The target is ferredoxin: MKVTLIPERCIACGLCQTYSDLFDYHDNGIVKFYQDDQLLAKEVESQPEILEAIKNCPTRALLKD

Starting antibody Fv, with heavy (HC) and light (LC) chains each numbered sequentially: VH: QVQLVQSGAEVKKPGSSVKVSCKASGGSSSKDLISWVRQAPGQGLEWMGWIIRKFDETNYAQKFQGRVIITADESSNTAYMELNSLKSEDTAVYYCAKYTRQSDPDNPRNFLLIIDIWGQGTMVTVSS VL: DIVLTQTPLSLPVSLGDQASISCRSSQSLVTSNGHTFLHWYLQKPGQSPKLLIYKVSNRASGVPDRFSGSGSGTDFTLKISRVEAEDLGVYFCSQNLHSFPDTFGAGTKLELK

The predicted pose of the binder on its target:
């Protein structure tokens, strides 16, 4: 599945990393992919913890297709 | 430091509505998450809902869905909570609250937004 | 919704006593990466709540080290090693495991005997 970040919708809540290490944060708390500061979309294997992180994002800053 | 200042106490009749204001000052951001939490006399705290002013996005507790309307005015840094069809059990102090980022001292990249900054509260009394 | 049950509801103490307050959750407050979403607030008489401890055991800024939190899963404890007069008030546990809703315990009133 393809996971897409929308940083401008992120409120820096810190919740997504508590589910999955796919996600990490800039110094201001805005979401990014682990070990990649610039990438906004990534093809990943579907995992329950990634789906939970997306489901629980309060502002829909994380999308799947 | 962000401060939240709320409108004054109100006395209301059953069946009416109340609208409480919450003005943020001291560097509040339009992306700030503002929650409304109430406390009935001698009781605990009950989360009602939240808004992000920049996105005009709200989420409501299921108990209040259909009765609560949370809005914001970006130009005045003010959020509002309107509760309709008031009943005597809605007598409570109503708080607005802002989340702040709290990080683990040993691992700063592990953090969470947690309710931290509270308004002074607004007493709403519903009586006939 | 996640229910938090606090015990006791009232805790009479003398100044200098050790105090212990319990919070039990209706479900685990731990995420898949092991983060635990249990927090404590103090509401002093006539004041708004103030954050005391977050994520089980971390003291908020300016909170004295006589306050400590512990616990895991569903069972959590707040301890005060020596109660001082400014510690009197109502203590609430809270959780925010799933972005919303936040839920709170009913409170424990710490008061003088």
């Amino acid at each position: 599945m393809k996971v897409t970040l929308i940083p401008e919708r992120c409120i820096a809540c810190g919740l997504c990393q508590t589910y999955s290490d796919l996600f990490d944060y800039h110094d201001n708390g805005i979401v990014k992919f682990y070990q990649d500061d610039q990438l906004l979309a990534k093809e990943v294997e579907s995992q329950p913890e990634i789906l939970e992180a997306i489901k629980n994002c309060p502002t829909r800053a994380l999308l799947k297709d | 430091q962000v401060q939240l200042v709320q409108s004054g106490a109100e006395v209301k009749k059953p069946g009416s509505s109340v609208k409480v204001s919450c003005k943020a000052s001291g560097g509040s951001s339009s992306k700030d998450l503002i929650s409304w939490v109430r406390q009935a006399p001698g009781q605990g705290l009950e989360w009602m809902g939240w808004i992000i002013r920049k996105f005009d996005e709200t989420n409501y507790a299921q108990k209040f869905q259909g009765r609560v309307i949370i809005t914001a005015d970006e130009s005045s840094n003010t959020a509002y909570m309107e509760l309709n069809s008031l009943k005597s059990e809605d007598t409570a102090v109503y708080y607005c609250a802002k989340y702040t980022r709290q990080s683990d001292p040993d691992n700063p990249r592990n953090f969470l937004l947690i309710i931290d900054i509270w308004g002074q509260g607004t007493m709403v009394t519903v009586s006939s | 919704d996640i229910v938090l049950t606090q015990t006791p509801l009232s805790l009479p103490v003398s100044l200098g006593d050790q105090a212990s307050i319990s919070c039990r959750s209706s479900q685990s407050l731990v995420t898949s990466n092991g983060h635990t979403f249990l927090h404590w607030y103090l509401q002093k008489p006539g004041q708004s709540p103030k954050l005391l401890i977050y994520k089980v055991s971390n003291r908020a800024s300016g909170v004295p080290d006589r306050f400590s939190g512990s616990g895991s899963g569903t069972d959590f404890t707040l301890k005060i090693s020596r109660v001082e007069a400014e510690d009197l008030g109502v203590y609430f546990c809270s959780q925010n495991l799933h972005s919303f809703p936040d839920t709170f315990g009913a409170g424990t009133k710490l008061e003088l005997k």

All structures and binding outcomes here are computed predictions, not measurements.

## Design 1

HC F111Y + LC N33D + LC H98L ranks far worse than the start, which remains the reference, the best design so far. In CDR-H3, Phe111 rests against target Ala12, Cys13, Gly14, Tyr25 and Gly29, a fit that tyrosine largely loses. LC Asp33 gives up hydrogen bonds to target Gln17 and Asp21 and brings a like charge near the latter. LC Leu98 trades a hydrogen bond to target Tyr19 for packing. Any of these could contribute.

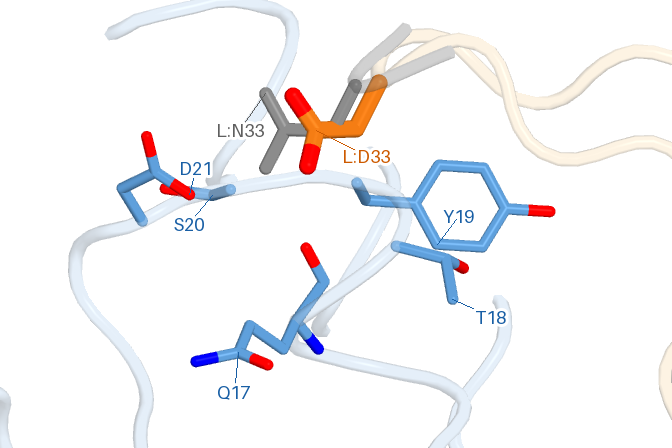
LC N33D beside target Gln17 to Asp21, with the old side chain gray, the new one orange and target residues blue. Here and below, any dashes link polar atoms that lie close in one sampled model; the discussion ignores those that don't recur across predictions.

## Design 2

Predicted affinity falls with HC I52S + HC L113F. The small serine in CDR-H2 loses isoleucine's contact with target Ile11. HC Phe113 still meets target Ile11 and Cys13 but lacks the backbone hydrogen bond to Cys13, perhaps because its ring shifts the loop.

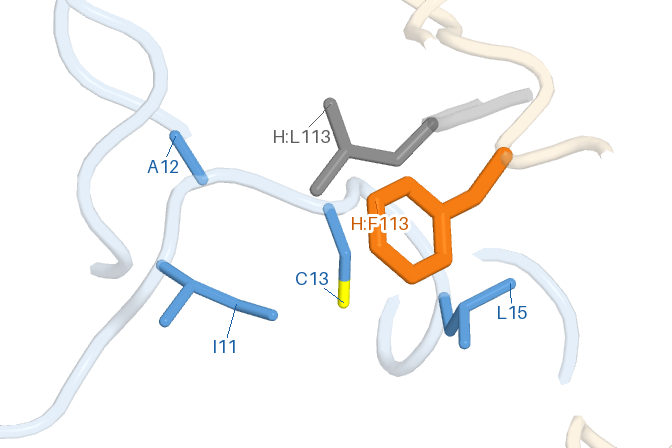
HC L113F near target Ile11, Ala12 and Cys13.

## Design 3

HC R101K + HC R109N + HC F111L brings a large predicted loss. All lie in CDR-H3. Lys101 keeps the charge but not the hydrogen bonds to the backbone of target Asp27 and Asn28, and neutral Asn109 drops the salt bridge to target Asp24. HC Leu111 gains a backbone hydrogen bond to target Gly14 but loses the ring's broad packing.

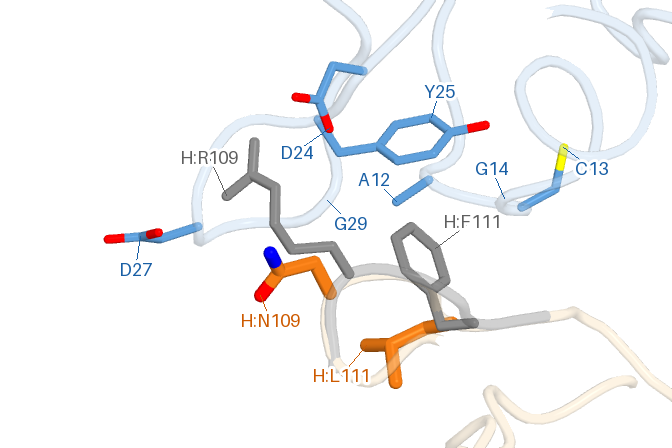
HC F111L + HC R109N around target Ala12 to Gly14, Asp24 and Tyr25.

## Design 4

With HC R101I alone, predicted affinity is far lower. Isoleucine touches target Ala12, but its side chain cannot replace arginine's hydrogen bonds to the Asp27 and Asn28 backbone. Lysine also misses them, suggesting that this target loop suits arginine's reach and guanidinium group.

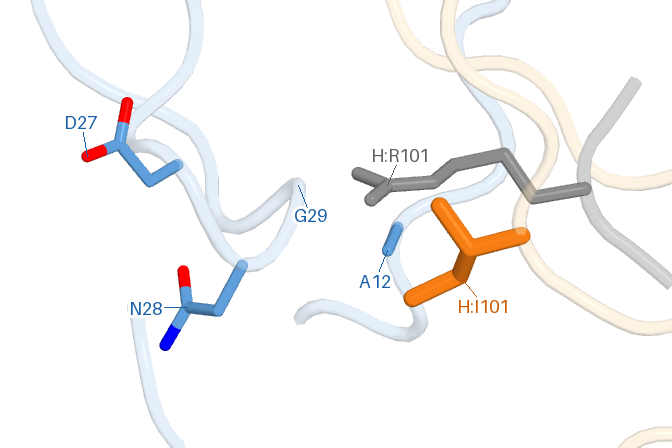
HC R101I with target Ala12, Asp27 and Asn28.

## Design 5

HC L113N ranks about level with the reference and is not kept. Asparagine loses contact with target Ile11 and Ala12 while retaining both packing and the backbone hydrogen bond at Cys13. The main chain may matter more here than a hydrophobic side chain.

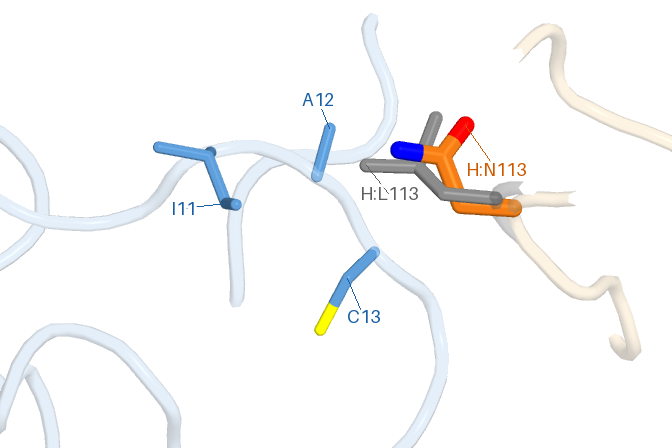
HC L113N beside target Ile11, Ala12 and Cys13.

## Design 6

HC L112I + LC S32I + LC S99E ranks worse. HC residue 112 only grazes target Cys13 either way. In CDR-L1, Ile32 adds contact with target Glu52 but loses serine's hydrogen bond to the Tyr19 backbone. In CDR-L3, Glu99 lets go of target Asn56 and Pro58. Small hydroxyl side chains may fit better so near the target's backbone.

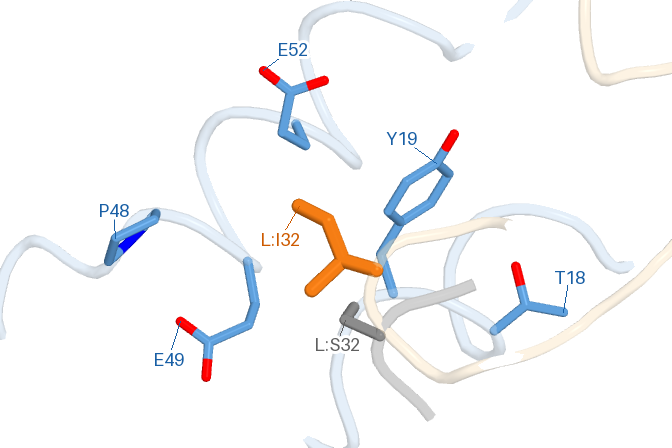
LC S32I near target Tyr19, Glu49 and Glu52.

## Design 7

Predicted affinity rises with LC L97I + LC P101R, making this the new reference. In CDR-L3, Leu97 only brushes target Leu15 and Tyr19, whereas Ile97 hydrogen-bonds to Tyr19 through its own backbone. LC residue 101 has no lasting target contact before or after, so the pair may act by reshaping the loop. Elsewhere, HC Lys31, Phe55 and Leu112 gain packing against target Ile11, Thr59 and Leu15, respectively.

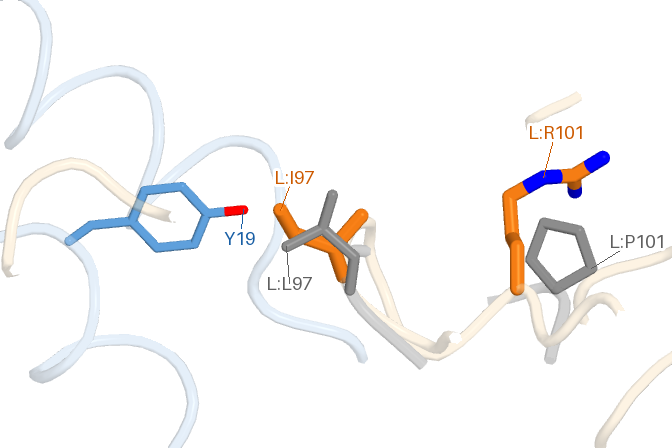
LC L97I + LC P101R with target Tyr19.

## Design 8

For HC F55I + LC N33Y + LC S99L, the predicted loss is large. HC Ile55 lacks the ring's contact with target Arg9. LC Tyr33 still hydrogen-bonds to target Asp21, but no longer to the Gln17 backbone. LC Leu99 touches target Asn56 without serine's hydrogen bonds, so lost polar pairing is a plausible part of the cost.

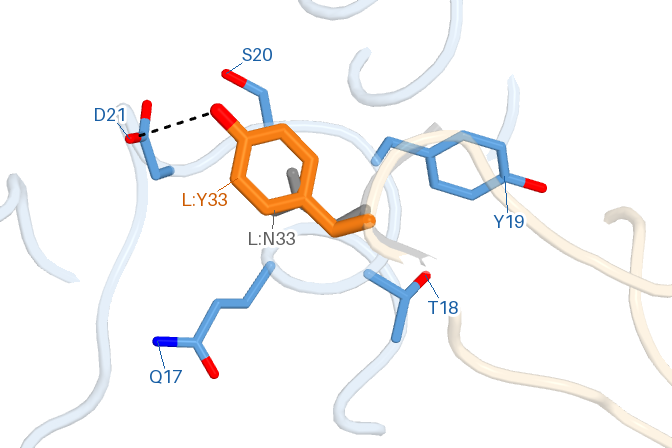
LC N33Y along target Gln17 to Asp21.

## Design 9

HC K31W + HC F55W + LC N33F ranks far worse. In CDR-H1, Lys31 hydrogen-bonds to the backbone of target Glu8 and Cys10, while tryptophan finds no stable contact. LC Phe33, with no polar side-chain group, loses the bonds to target Gln17 and Asp21. HC Trp55 adds contact with target Glu8, apparently without making up the difference.

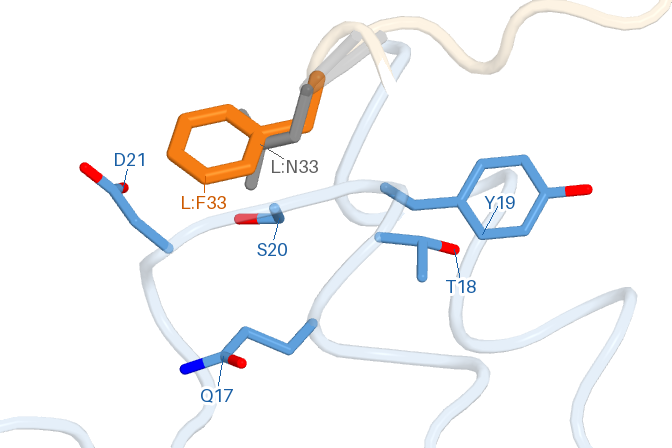
LC N33F along target Gln17 to Asp21.

## Design 10

HC L33M + HC Q102F + HC D106N gives a predicted gain and becomes the reference. In CDR-H1, Leu33 hardly reaches target Ile11, while the longer, flexible methionine settles against target Pro58. HC residues 102 and 106 have no persistent target contact in either form. Methionine offers the most direct explanation, though its effect is not isolated, and LC His98 also regains its hydrogen bond to target Tyr19.

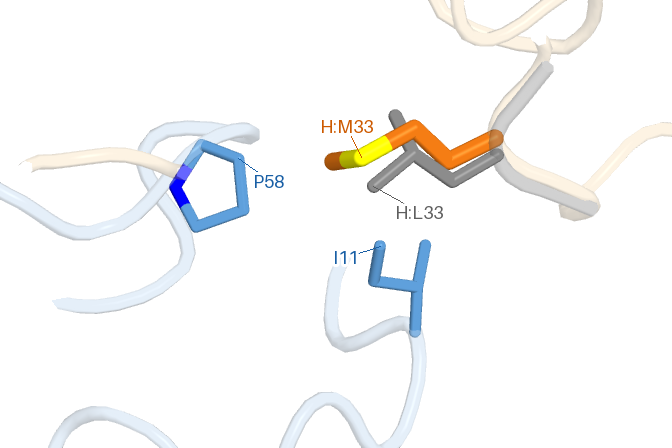
HC L33M with target Ile11 and Pro58.

## Design 11

Predicted affinity is lower with HC L112D. Leucine only skims target Cys13 and Leu15, but with aspartate the neighboring HC Leu113 loses its backbone hydrogen bond to Cys13. A charge beside this nonpolar patch may unsettle the loop.

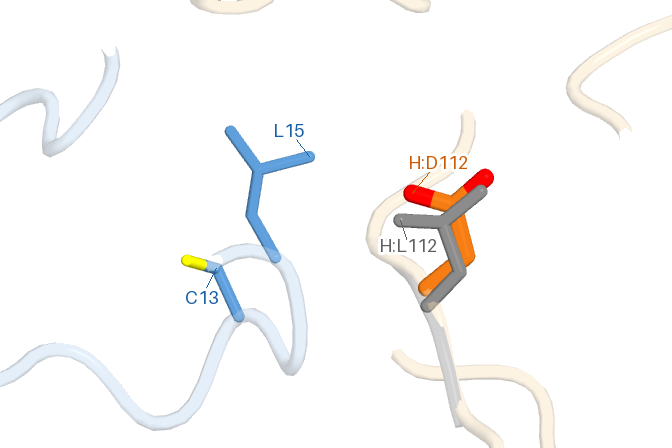
HC L112D near target Cys13 and Leu15.

## Design 12

HC M33W ranks worse. Tryptophan contacts target Ile11 and Cys13 as well as Pro58, but HC Lys31 loses its hydrogen bond to target Glu8, and LC Ser99 its packing against target Asn56. The bulky ring probably displaces its surroundings.

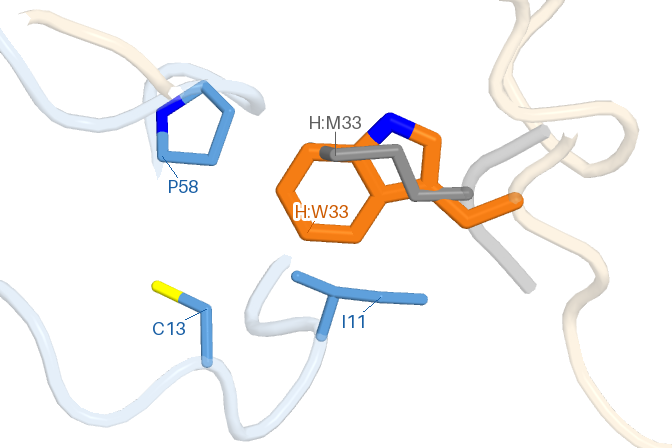
HC M33W among target Ile11, Cys13 and Pro58.

## Design 13

LC T31N leaves predicted affinity essentially unchanged, and the reference stands. Asparagine preserves threonine's hydrogen bond to the target Thr18 backbone and its packing against Thr18 and Tyr19. An added bond to the Thr18 side chain brings no evident benefit.

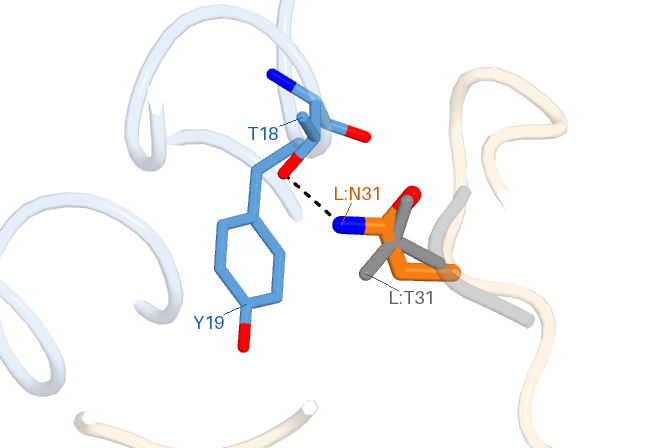
LC T31N beside target Thr18 and Tyr19.

## Design 14

HC K31H + LC S32I produces a predicted loss. The shorter histidine still touches target Ile11 but lacks lysine's bonds to the Glu8 and Cys10 backbone. LC Ile32 exchanges the hydrogen bond to target Tyr19 for contact with Glu49, and neighboring LC Asn33 loses its backbone bond to target Thr18.

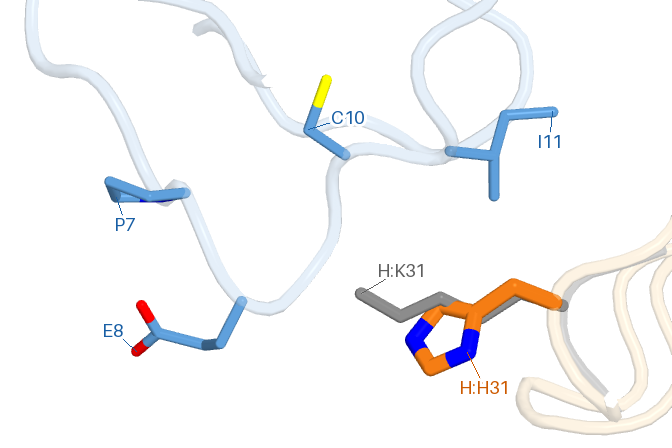
HC K31H near target Glu8, Cys10 and Ile11.

## Design 15

With LC T31D, predicted affinity falls sharply. Unlike threonine or asparagine, the aspartate side chain cannot donate a hydrogen bond to the target Thr18 backbone. That bond and the Tyr19 contact disappear, and LC Asn33 and His35 lose their packing against target Thr18. A small neutral donor seems to hold CDR-L1 against this helix.

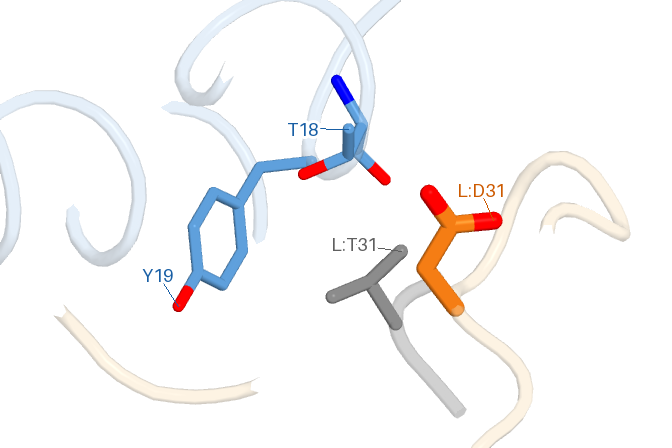
LC T31D beside target Thr18 and Tyr19.

## Design 16

HC K31I + HC R109F + LC T31H ranks far worse. HC Ile31 loses lysine's hold on target Glu8, Cys10 and Ile11. HC Phe109 replaces the salt bridge to target Asp24 with packing against Tyr25. LC His31 stays against target Thr18 and Tyr19 but misses the backbone hydrogen bond. Each substitution removes a polar interaction, and their costs cannot be separated.

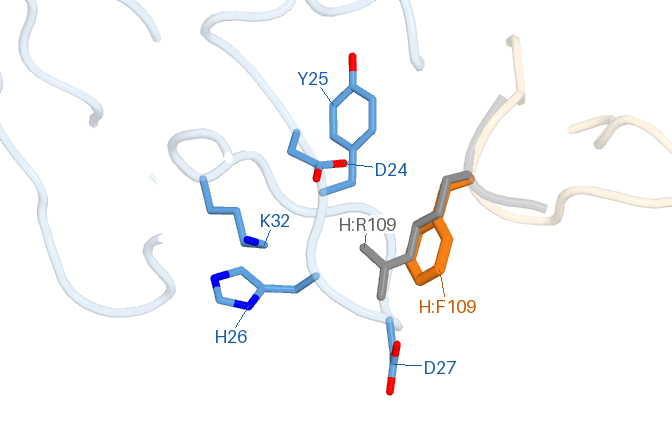
HC R109F near target Asp24, Tyr25 and Lys32.

## Design 17

Predicted affinity is higher with LC F37L, which is carried forward. The smaller leucine keeps only light contact with target Leu15 and Thr18, where the ring had packed, and LC His98 loses its bond to target Tyr19. Meanwhile HC Met33, HC Leu112 and LC Ser32 gain packing against target Ile11, Leu15 and Tyr19, respectively. The residue's own contacts do not explain the gain; less bulk may let other residues settle closer.

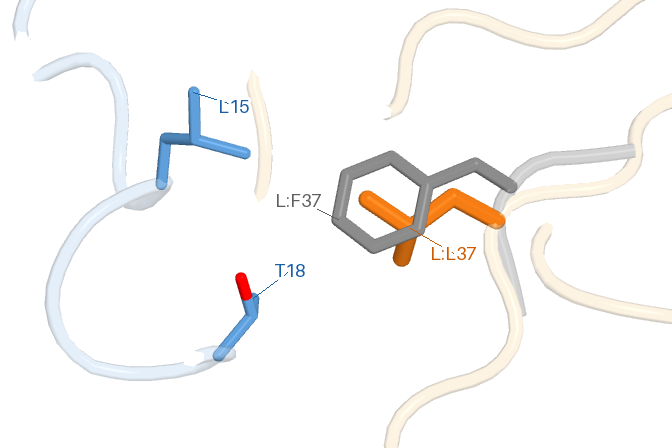
LC F37L with target Leu15 and Thr18.

## Overall result

Design 17 is the best overall, ranking far better than the start with a confidently predicted interface. It carries HC L33M + HC Q102F + HC D106N + LC F37L + LC L97I + LC P101R.

Final sequence: VH: QVQLVQSGAEVKKPGSSVKVSCKASGGSSSKDMISWVRQAPGQGLEWMGWIIRKFDETNYAQKFQGRVIITADESSNTAYMELNSLKSEDTAVYYCAKYTRFSDPNNPRNFLLIIDIWGQGTMVTVSS VL: DIVLTQTPLSLPVSLGDQASISCRSSQSLVTSNGHTLLHWYLQKPGQSPKLLIYKVSNRASGVPDRFSGSGSGTDFTLKISRVEAEDLGVYFCSQNIHSFRDTFGAGTKLELK

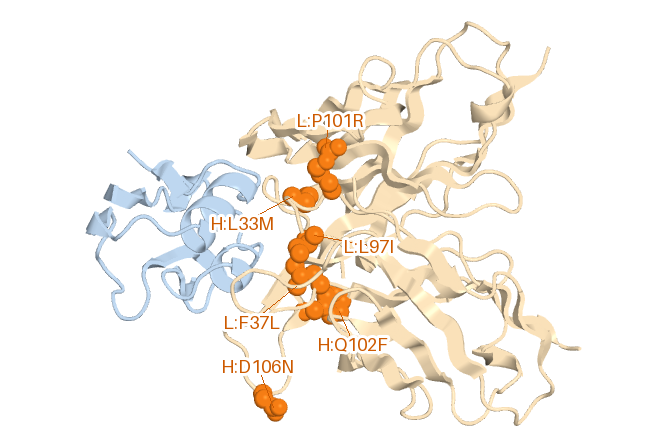
The final complex, with ferredoxin pale blue, the binder pale orange and side chains that differ from the start as orange spheres.

## What ferredoxin wants from a binder

The predictions favor hydrogen-bond donors matched to the target's backbone: HC Lys31 for target Glu8 and Cys10, LC Ser99 for target Asn56, and LC Thr31 or Asn31, Ser32 and Asn33 for target Gln17 to Tyr19. Designs keeping HC Arg109 opposite target Asp24 also fare better. HC Arg101 is favored in the starting design, although its bonds are absent from the final interface. Of these positions, only HC 101 and LC 31 are tested alone.

On the nonpolar surface, the predictions favor fit over bulk: HC Phe111 against target Ala12 to Gly14 and Tyr25, flexible HC Met33 against target Ile11 and Pro58, and leucine at LC 37. HC 113 accepts leucine or asparagine, both of which keep the backbone bond to target Cys13. They disfavor aspartate at LC 31 or HC 112, tryptophan at HC 33, and substitutions that swap a polar anchor for a hydrophobic side chain.